Mutating a minibinder against a peptidase inhibitor family I36 protein

The target is a peptidase inhibitor family I36 protein from Actinomyces, or possibly one domain of it.

Target sequence: MSITPKRRLTGALSIATLAFGISALATPAAQAGTARDGVCDEGEVCFYHDTFNTHGMPGVWFDGAVSDFDAGSDVPNYGASQPSCYEFKGSDTGAGECLKNNAKYVWNRSGRTLTVYENSYYGGRTQVIAGGEAQLLLDLYQNNASHSLATP

Starting binder sequence: EKLSVGKTIRKFRSKFDKVTNLEELEKIRIEILKVEEEFRKQNEKDAYILMKILMSFYDRYKEELLK

Co-folded model of the target and the binder:
Amino acid sequence: MSITPKRRLTGALSIATLAFGISALATPAAQAGTARDGVCDEGEVCFYHDTFNTHGMPGVWFDGAVSDFDAGSDVPNYGASQPSCYEFKGSDTGAGECLKNNAKYVWNRSGRTLTVYENSYYGGRTQVIAGGEAQLLLDLYQNNASHSLATP
Amino acid sequence: EKLSVGKTIRKFRSKFDKVTNLEELEKIRIEILKVEEEFRKQNEKDAYILMKILMSFYDRYKEELLK
Repeated sequence: MSITPKRRLTGALSIATLAFGISALATPAAQAGTARDGVCDEGEVCFYHDTFNTHGMPGVWFDGAVSDFDAGSDVPNYGASQPSCYEFKGSDTGAGECLKNNAKYVWNRSGRTLTVYENSYYGGRTQVIAGGEAQLLLDLYQNNASHSLATP
Repeated sequence: EKLSVGKTIRKFRSKFDKVTNLEELEKIRIEILKVEEEFRKQNEKDAYILMKILMSFYDRYKEELLK
């Protein structure tokens, strides 16, 4: 049972590309904290409405909208419904839906250890994602309600 | 009648939480295989994700029982 993911065949990114997408070393535009814009930027912690492929490889294209957060603050309560909930952003599947109990995958692009919780206010089962890692949620698959970030 | 990965995971979580011996755990493993086959007919990606998650639970509970 093999699933062949569709990958971009051209490694060349267009305009915004290599200066950005490669985490260009010299780019001052790599600002953490355009949080909540539906793009998982360096320095952010990012929750995905879907996964990319059956192998879950980091750095591969992900399907589904993203809920991205500044890694400077914990989020104790994702909220149960609009308009008070944090939402997935963008135009992909799941955009506009609440994050609570609705995330399948996480990419931690911060340098801090991320803990995701089953219940609001840091309760229930947890899943720990080290800085730089991307993980399929397991106990927390579509069962996520808060998160915290540890200082190194 | 679309099968849901999330609902299925939660059902199996409840089953695993009640397991007290390896015989019961083996019955759950067999159930997982049957459910995976059903999911595969619907969506291969969902079947893969389901198996990855449920077998991680199986391995964890097996380790706990063998202590």

All structures and outcomes described here are computed predictions, and none comes from an experiment.

1. K52I scores above the starting design and becomes the current lead. Binder position 52, in helix 3, rests against Leu136 on a target strand both before and after the mutation. Isoleucine probably suits this leucine better because it offers a compact, nonpolar surface in place of a flexible, charged chain.

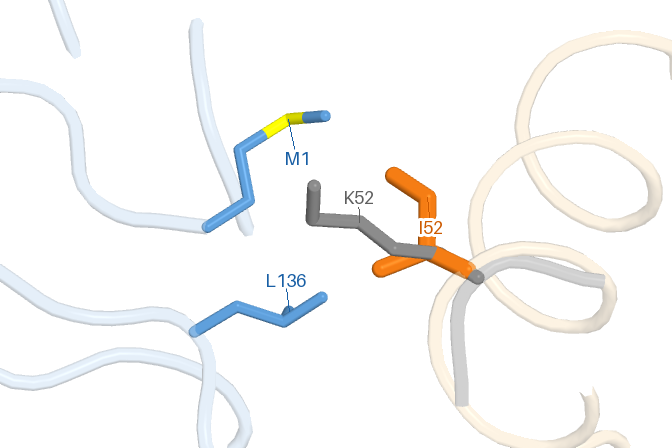
K52I near target Met1 and Leu136, with the old side chain in gray, the new one in orange and target residues in blue. Only one of the repeated predictions is pictured each time, with dashes for its possible hydrogen bonds; only those that persist from model to model count as bonds in the text.

2. G6L/R13Q is strongly disfavored by the calculation, and the binder has no reliable placement. In the current lead, Gly6 of helix 1 grazes target Tyr141 and Gln142, while Arg13 lies against target Arg125 and hydrogen-bonds to the backbone of Asp139. Leucine may crowd the first site, and glutamine may fall short at the second; their effects cannot be separated.

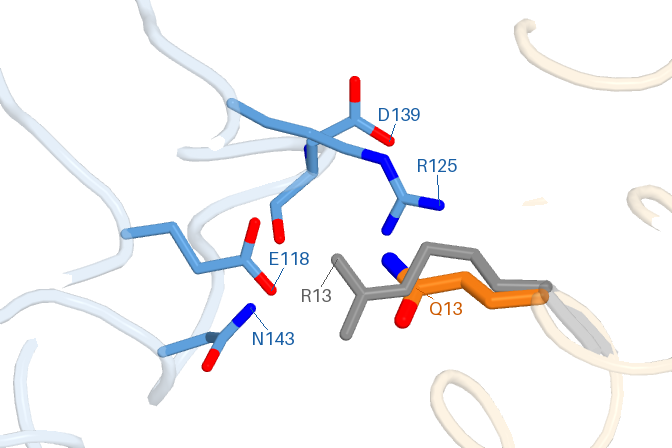
R13Q near target Glu118, Arg125 and Asp139, with the variant overlaid on the lead's pose.

3. With R13T/K45N/F57H, predicted affinity is far lower, and no dependable complex emerges. Besides Arg13, this variant replaces two helix 3 residues: Lys45, which forms salt bridges with target Asp50 and Asp63, and Phe57, which covers target Leu138 and Asp139. Asparagine lacks the charge and histidine is more polar than phenylalanine, so any of the three mutations could contribute.

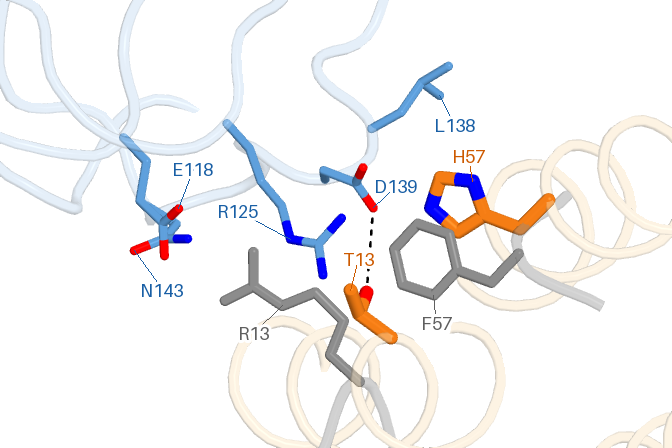
R13T and F57H with target Glu118, Arg125, Leu138 and Asp139.

4. G6W/K45T/F57A scores far below the current lead, with the binding mode left uncertain. It puts a large ring where binder Gly6 approaches target Tyr141, removes the charge facing the target's Asp50 and Asp63, and strips away the ring over Leu138. Keeping Arg13 is evidently not enough to offset this combination.

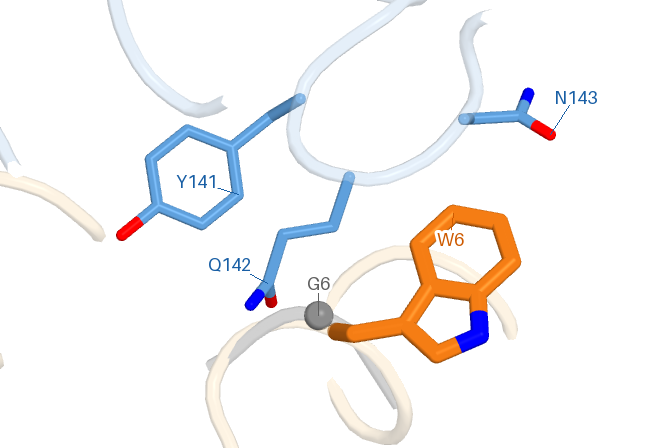
G6W beside target Tyr141, Gln142 and Asn143, superimposed on the lead's pose.

5. R10K/F57Y/R60P is predicted to impair binding. The binder shifts, and Lys10 in helix 1 pairs with target Glu118 and touches Asn143, where arginine only brushed Tyr141 and Gln142. Tyr57 trades packing for a hydrogen bond to target Asp139, while Pro60 gives up the salt bridge to that residue and may distort helix 3. Binder Gly6 and Asp46 gain polar contacts, but Arg13 loses its backbone hydrogen bond and Ile53 leaves target Leu136. New contacts need not mean a better design.

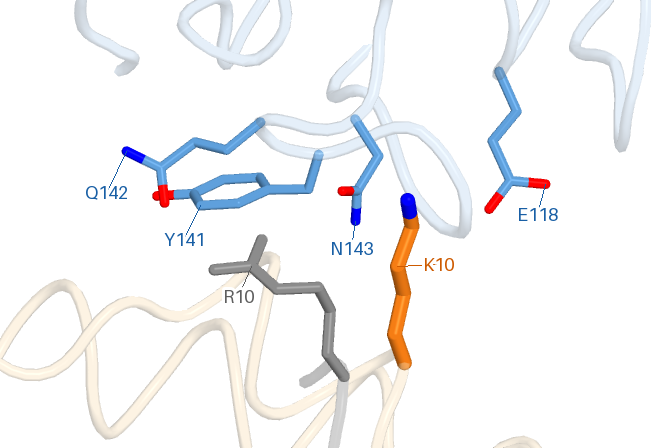
R10K with target Glu118, Tyr141, Gln142 and Asn143.

6. I9L/I53V is expected to reduce affinity sharply, and the model cannot settle on a pose. In the current lead, Ile9 of helix 1 touches target Tyr141, and Ile53 of helix 3 spans target Leu136, Leu138 and Tyr141. Both replacements remain hydrophobic, which suggests that this patch is sensitive to side-chain shape and size.

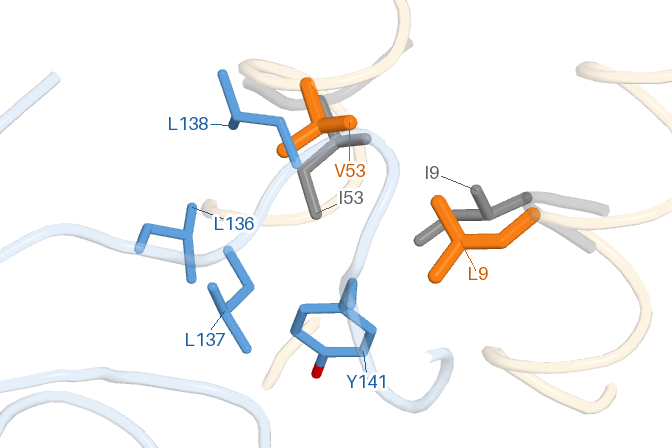
I9L and I53V near target Leu136, Leu138 and Tyr141, overlaid on the lead's pose.

7. The calculation favors I9V/I49V, which becomes the current lead and retains Ile52. Val9 no longer rests on target Tyr141 and only skims Leu138. In helix 3, Val49 keeps target Leu136 and Tyr141 but lets go of Thr51 and Phe52. Smaller side chains may help the helices seat, though the reduced contacts do not themselves explain the gain, and neither mutation is tested alone.

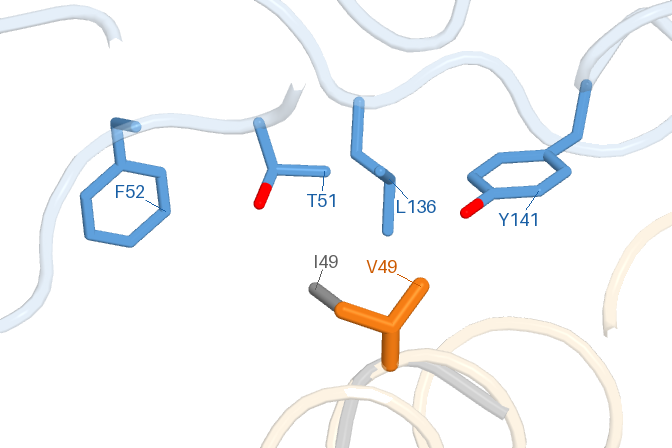
I49V among target Thr51, Phe52, Leu136 and Tyr141.

8. Predicted affinity is much lower for K45R/I53D/R60F, which yields no trustworthy pose. Aspartate places a charge at binder position 53, facing the target's two leucines and Tyr141, where burying it would probably be costly. The variant also enlarges the side chain at target Asp50 and Asp63 and removes the charge that paired with Asp139, so the cause remains open.

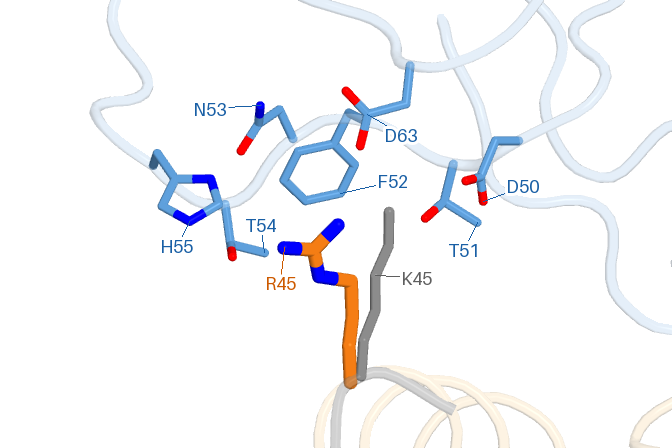
K45R near target Asp50, Thr51, Phe52 and Asp63, superimposed on the lead's pose.

9. R13I scores far below the current lead. This mutation alone is enough to leave the binder without a well-defined position. Arg13 forms a salt bridge with target Glu118, hydrogen-bonds to the Asp139 backbone and lies along Arg125 despite their like charges. Isoleucine can supply neither polar interaction, which probably accounts for the loss.

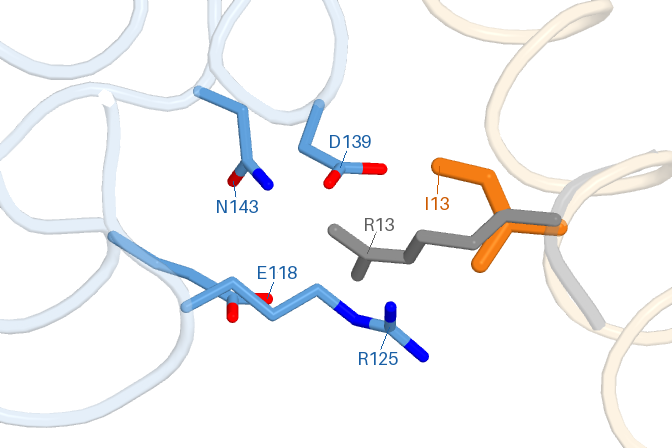
R13I near target Glu118, Arg125 and Asp139, overlaid on the lead's pose.

10. D17N/K45R/R60Q is disfavored by the calculation. Asn17 in helix 1 loses the salt bridge to target Arg125, and Gln60 loses the one to Asp139, which binder Arg13 takes over as it leaves Glu118. Arg45 makes only glancing contact with target Asp50, Thr51 and Phe52, suggesting that positive charge alone does not reproduce lysine's fit. A pose survives here, so Arg45 by itself is unlikely to explain variant 8.

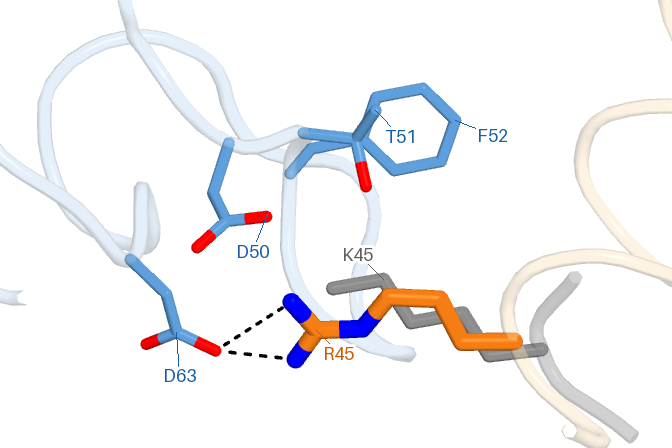
K45R with target Asp50, Thr51, Phe52 and Asp63.

11. I53T is predicted to impair binding severely, and no convincing pose remains. Threonine branches like isoleucine but is shorter and carries a hydroxyl group. It probably covers target Leu136, Leu138 and Tyr141 less fully while bringing a polar group to a hydrophobic surface. This single mutation shows how much the prediction depends on binder position 53.

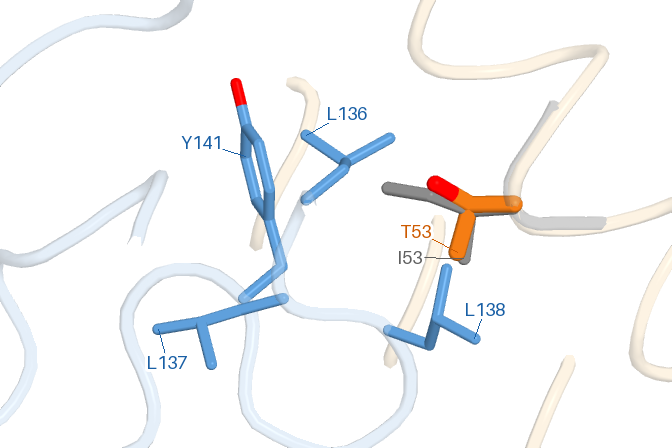
I53T facing target Leu136, Leu138 and Tyr141, superimposed on the lead's pose.

12. The calculation strongly disfavors V5I/R13N/I53F and cannot place it with confidence. Val5 in helix 1 and Ile53 both touch target Tyr141 in the current lead, and larger residues may crowd that ring. However, losing Arg13 could be sufficient, so this is weak evidence against either hydrophobic mutation.

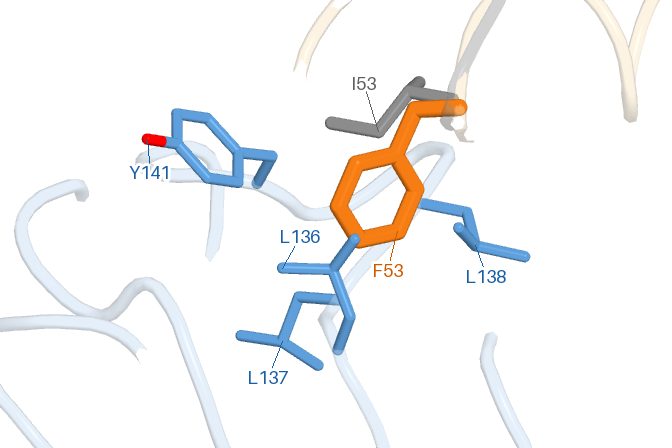
I53F beside target Leu136, Leu138 and Tyr141, overlaid on the lead's pose.

13. R13K/R60L/Y61F is expected to reduce affinity greatly, with no clear binding mode. Lysine keeps the charge at binder position 13 but lacks arginine's broad guanidinium group, which can engage target Glu118 and the Asp139 backbone together. Leu60 cannot form a salt bridge, and Phe61 drops the hydroxyl from a helix 3 residue that just reaches target Arg125. A need for arginine at 13 is plausible but not isolated.

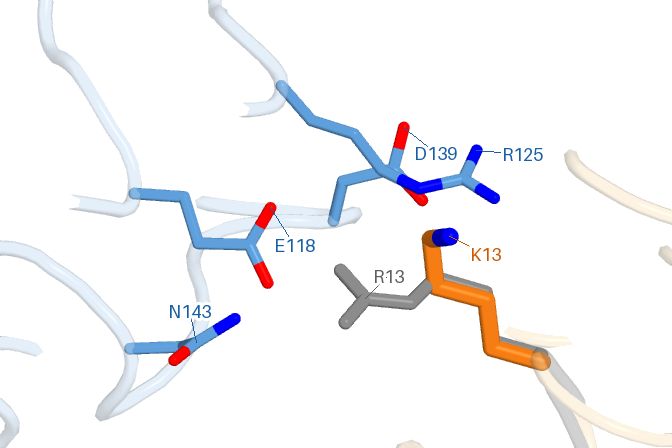
R13K near target Glu118, Arg125 and Asp139, superimposed on the lead's pose.

14. E36I/K67Q scores below the current lead. Neither binder position, 36 in helix 2 or 67 at the chain's end, has a lasting contact with the target before or after. The contacts do not explain this result, although removing charges might affect the binder's own fold.

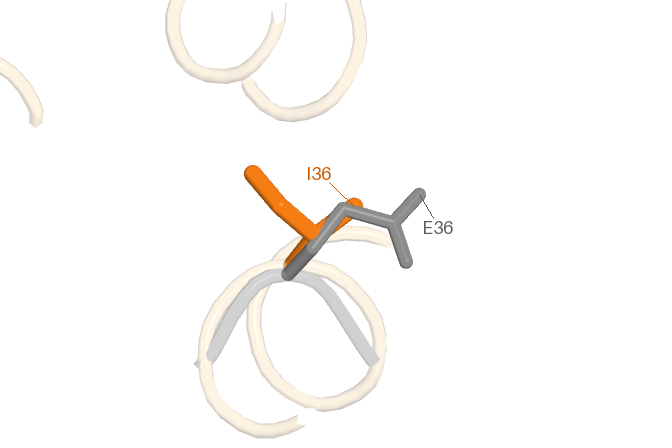
E36I, with no target residue near enough to be drawn.

15. For E44L, predicted affinity is essentially unchanged, and the current lead stays. Binder position 44 lies in the loop before helix 3. Although it neighbors Lys45, neither glutamate nor leucine engages the target steadily, so the added hydrophobic surface appears to have no partner.

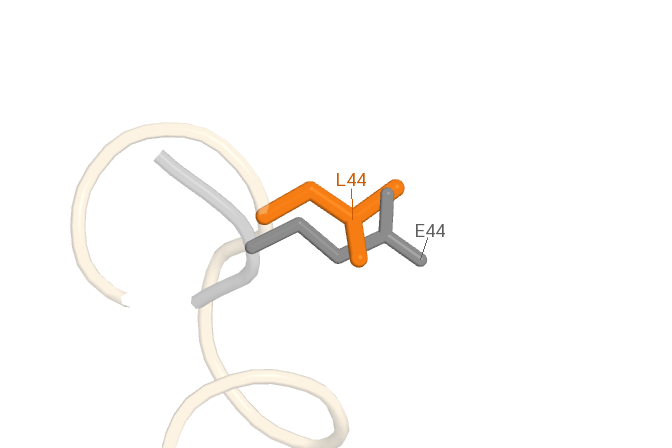
E44L, with no target residue within drawing range.

16. G6A/R13Y/F57Y scores far below the current lead and has no reliable pose. Alanine adds only a methyl group near target Tyr141 and Gln142, and Tyr57 was compatible with a pose in variant 5. Replacing binder Arg13 with an uncharged ring that cannot form the salt bridge to target Glu118 is a likely cause, though the other mutations may contribute.

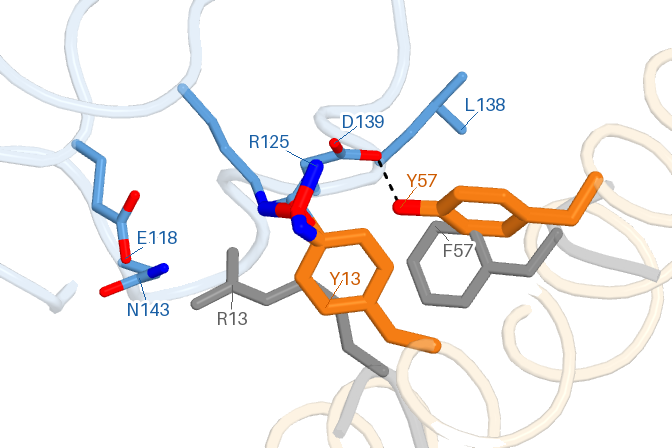
R13Y and F57Y with target Glu118, Arg125, Leu138 and Asp139.

17. Predicted affinity falls steeply with K45Y. The binder still docks, with Tyr45 resting on target Phe52 and Gly56, but the salt bridges to Asp50 and Asp63 and the hydrogen bond to Thr51 disappear. Binder Arg13 also moves from target Glu118 to the Asp139 side chain. Aromatic packing appears to be a poor substitute for lysine's charge among these acidic loop residues.

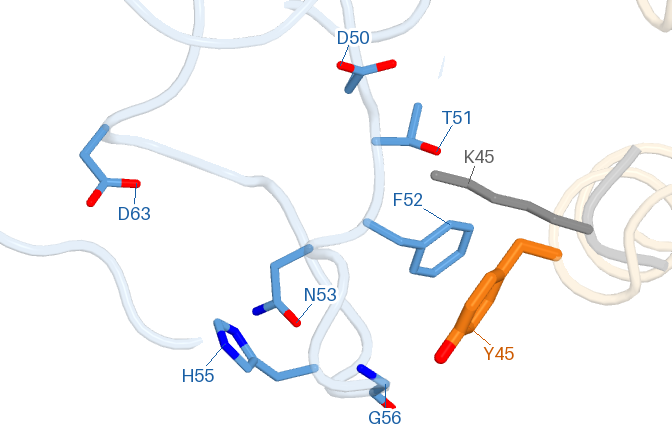
K45Y among target Asp50, Thr51, Phe52, Gly56 and Asp63.

18. R60N is predicted to improve binding and becomes the current lead. Asn60 makes no persistent target contact, giving up both the salt bridge to Asp139 and the proximity to positively charged Arg125. Binder Arg13 pairs with target Asp139 in place of its Glu118 and backbone contacts, and Arg10 settles against target Asn143. Relief of charge repulsion may help. The Arg13 switch also occurs in variants 10 and 17, so it does not by itself signal a gain.

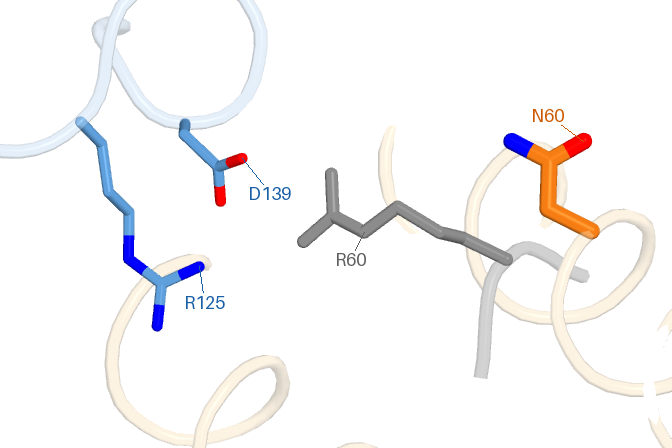
R60N near target Arg125 and Asp139.

19. L25A/Y48L/N60R is favored by the calculation and becomes the current lead. Position 25 in helix 2 stays clear of the target, while Leu48 in helix 3 rests on target Phe52, as tyrosine did. Arg60 regains its salt bridge to target Asp139, Arg13 returns to Glu118 and the Asp139 backbone, and Val49 reaches Thr51. Since the same arginine was less favorable in the previous comparison, the gain may come from Leu48, Ala25 or the combination; none is isolated.

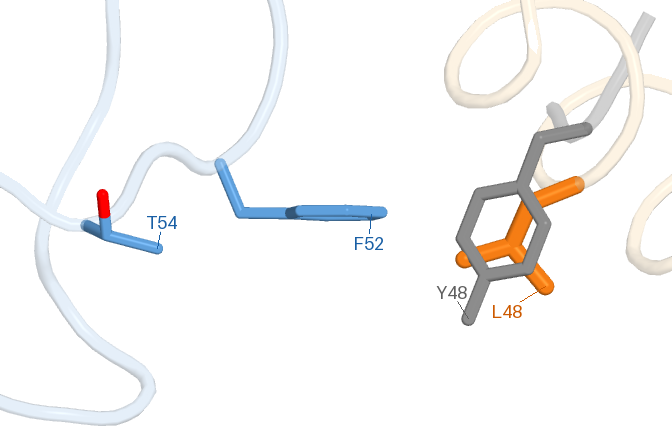
Y48L beside target Phe52 and Thr54.

Variant 19 is the best design overall. It carries I9V/L25A/Y48L/I49V/K52I, with the original Arg60 restored, has a confidently modelled interface and scores far above the starting design.

Final binder sequence: EKLSVGKTVRKFRSKFDKVTNLEEAEKIRIEILKVEEEFRKQNEKDALVLMIILMSFYDRYKEELLK

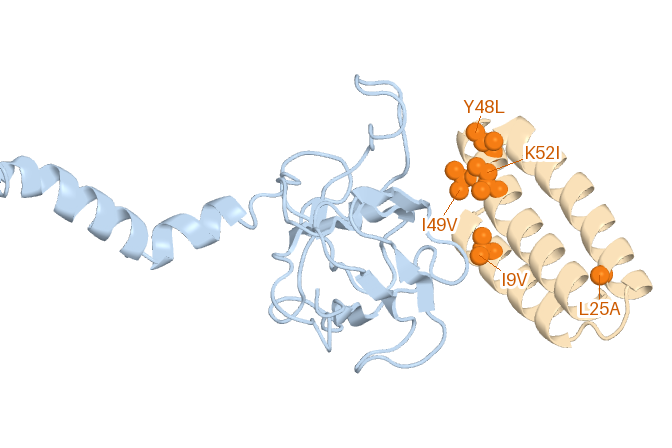
The whole final complex, with the target in pale blue, the binder in pale orange and side chains that differ from the start as orange spheres.

The predictions favor a hydrophobic binder face over target Leu136, Leu138 and Tyr141, flanked by charged anchors. Isoleucine is preferred at binder positions 52 and 53, supported by Val5, Val49 and Phe57, with Leu48 against target Phe52. Position 53 appears to need both its shape and its nonpolar character: threonine alone is strongly disfavored, as are the combinations containing valine, aspartate or phenylalanine.

For the anchors, the predictions favor arginine at binder position 13, serving target Glu118 and Asp139, and lysine at 45, serving Asp50 and Asp63. Every variant that replaces either is disfavored. Binder Asp17 complements target Arg125, although its contribution is not tested alone. Position 60 is more permissive, with arginine or asparagine appearing in favored designs.

The calculations argue against uncharged replacements for the two anchors, polar groups at position 53, and assuming that a chemically similar residue will fit equally well. They also give no support for enlarging binder Gly6, though each such variant carries other mutations.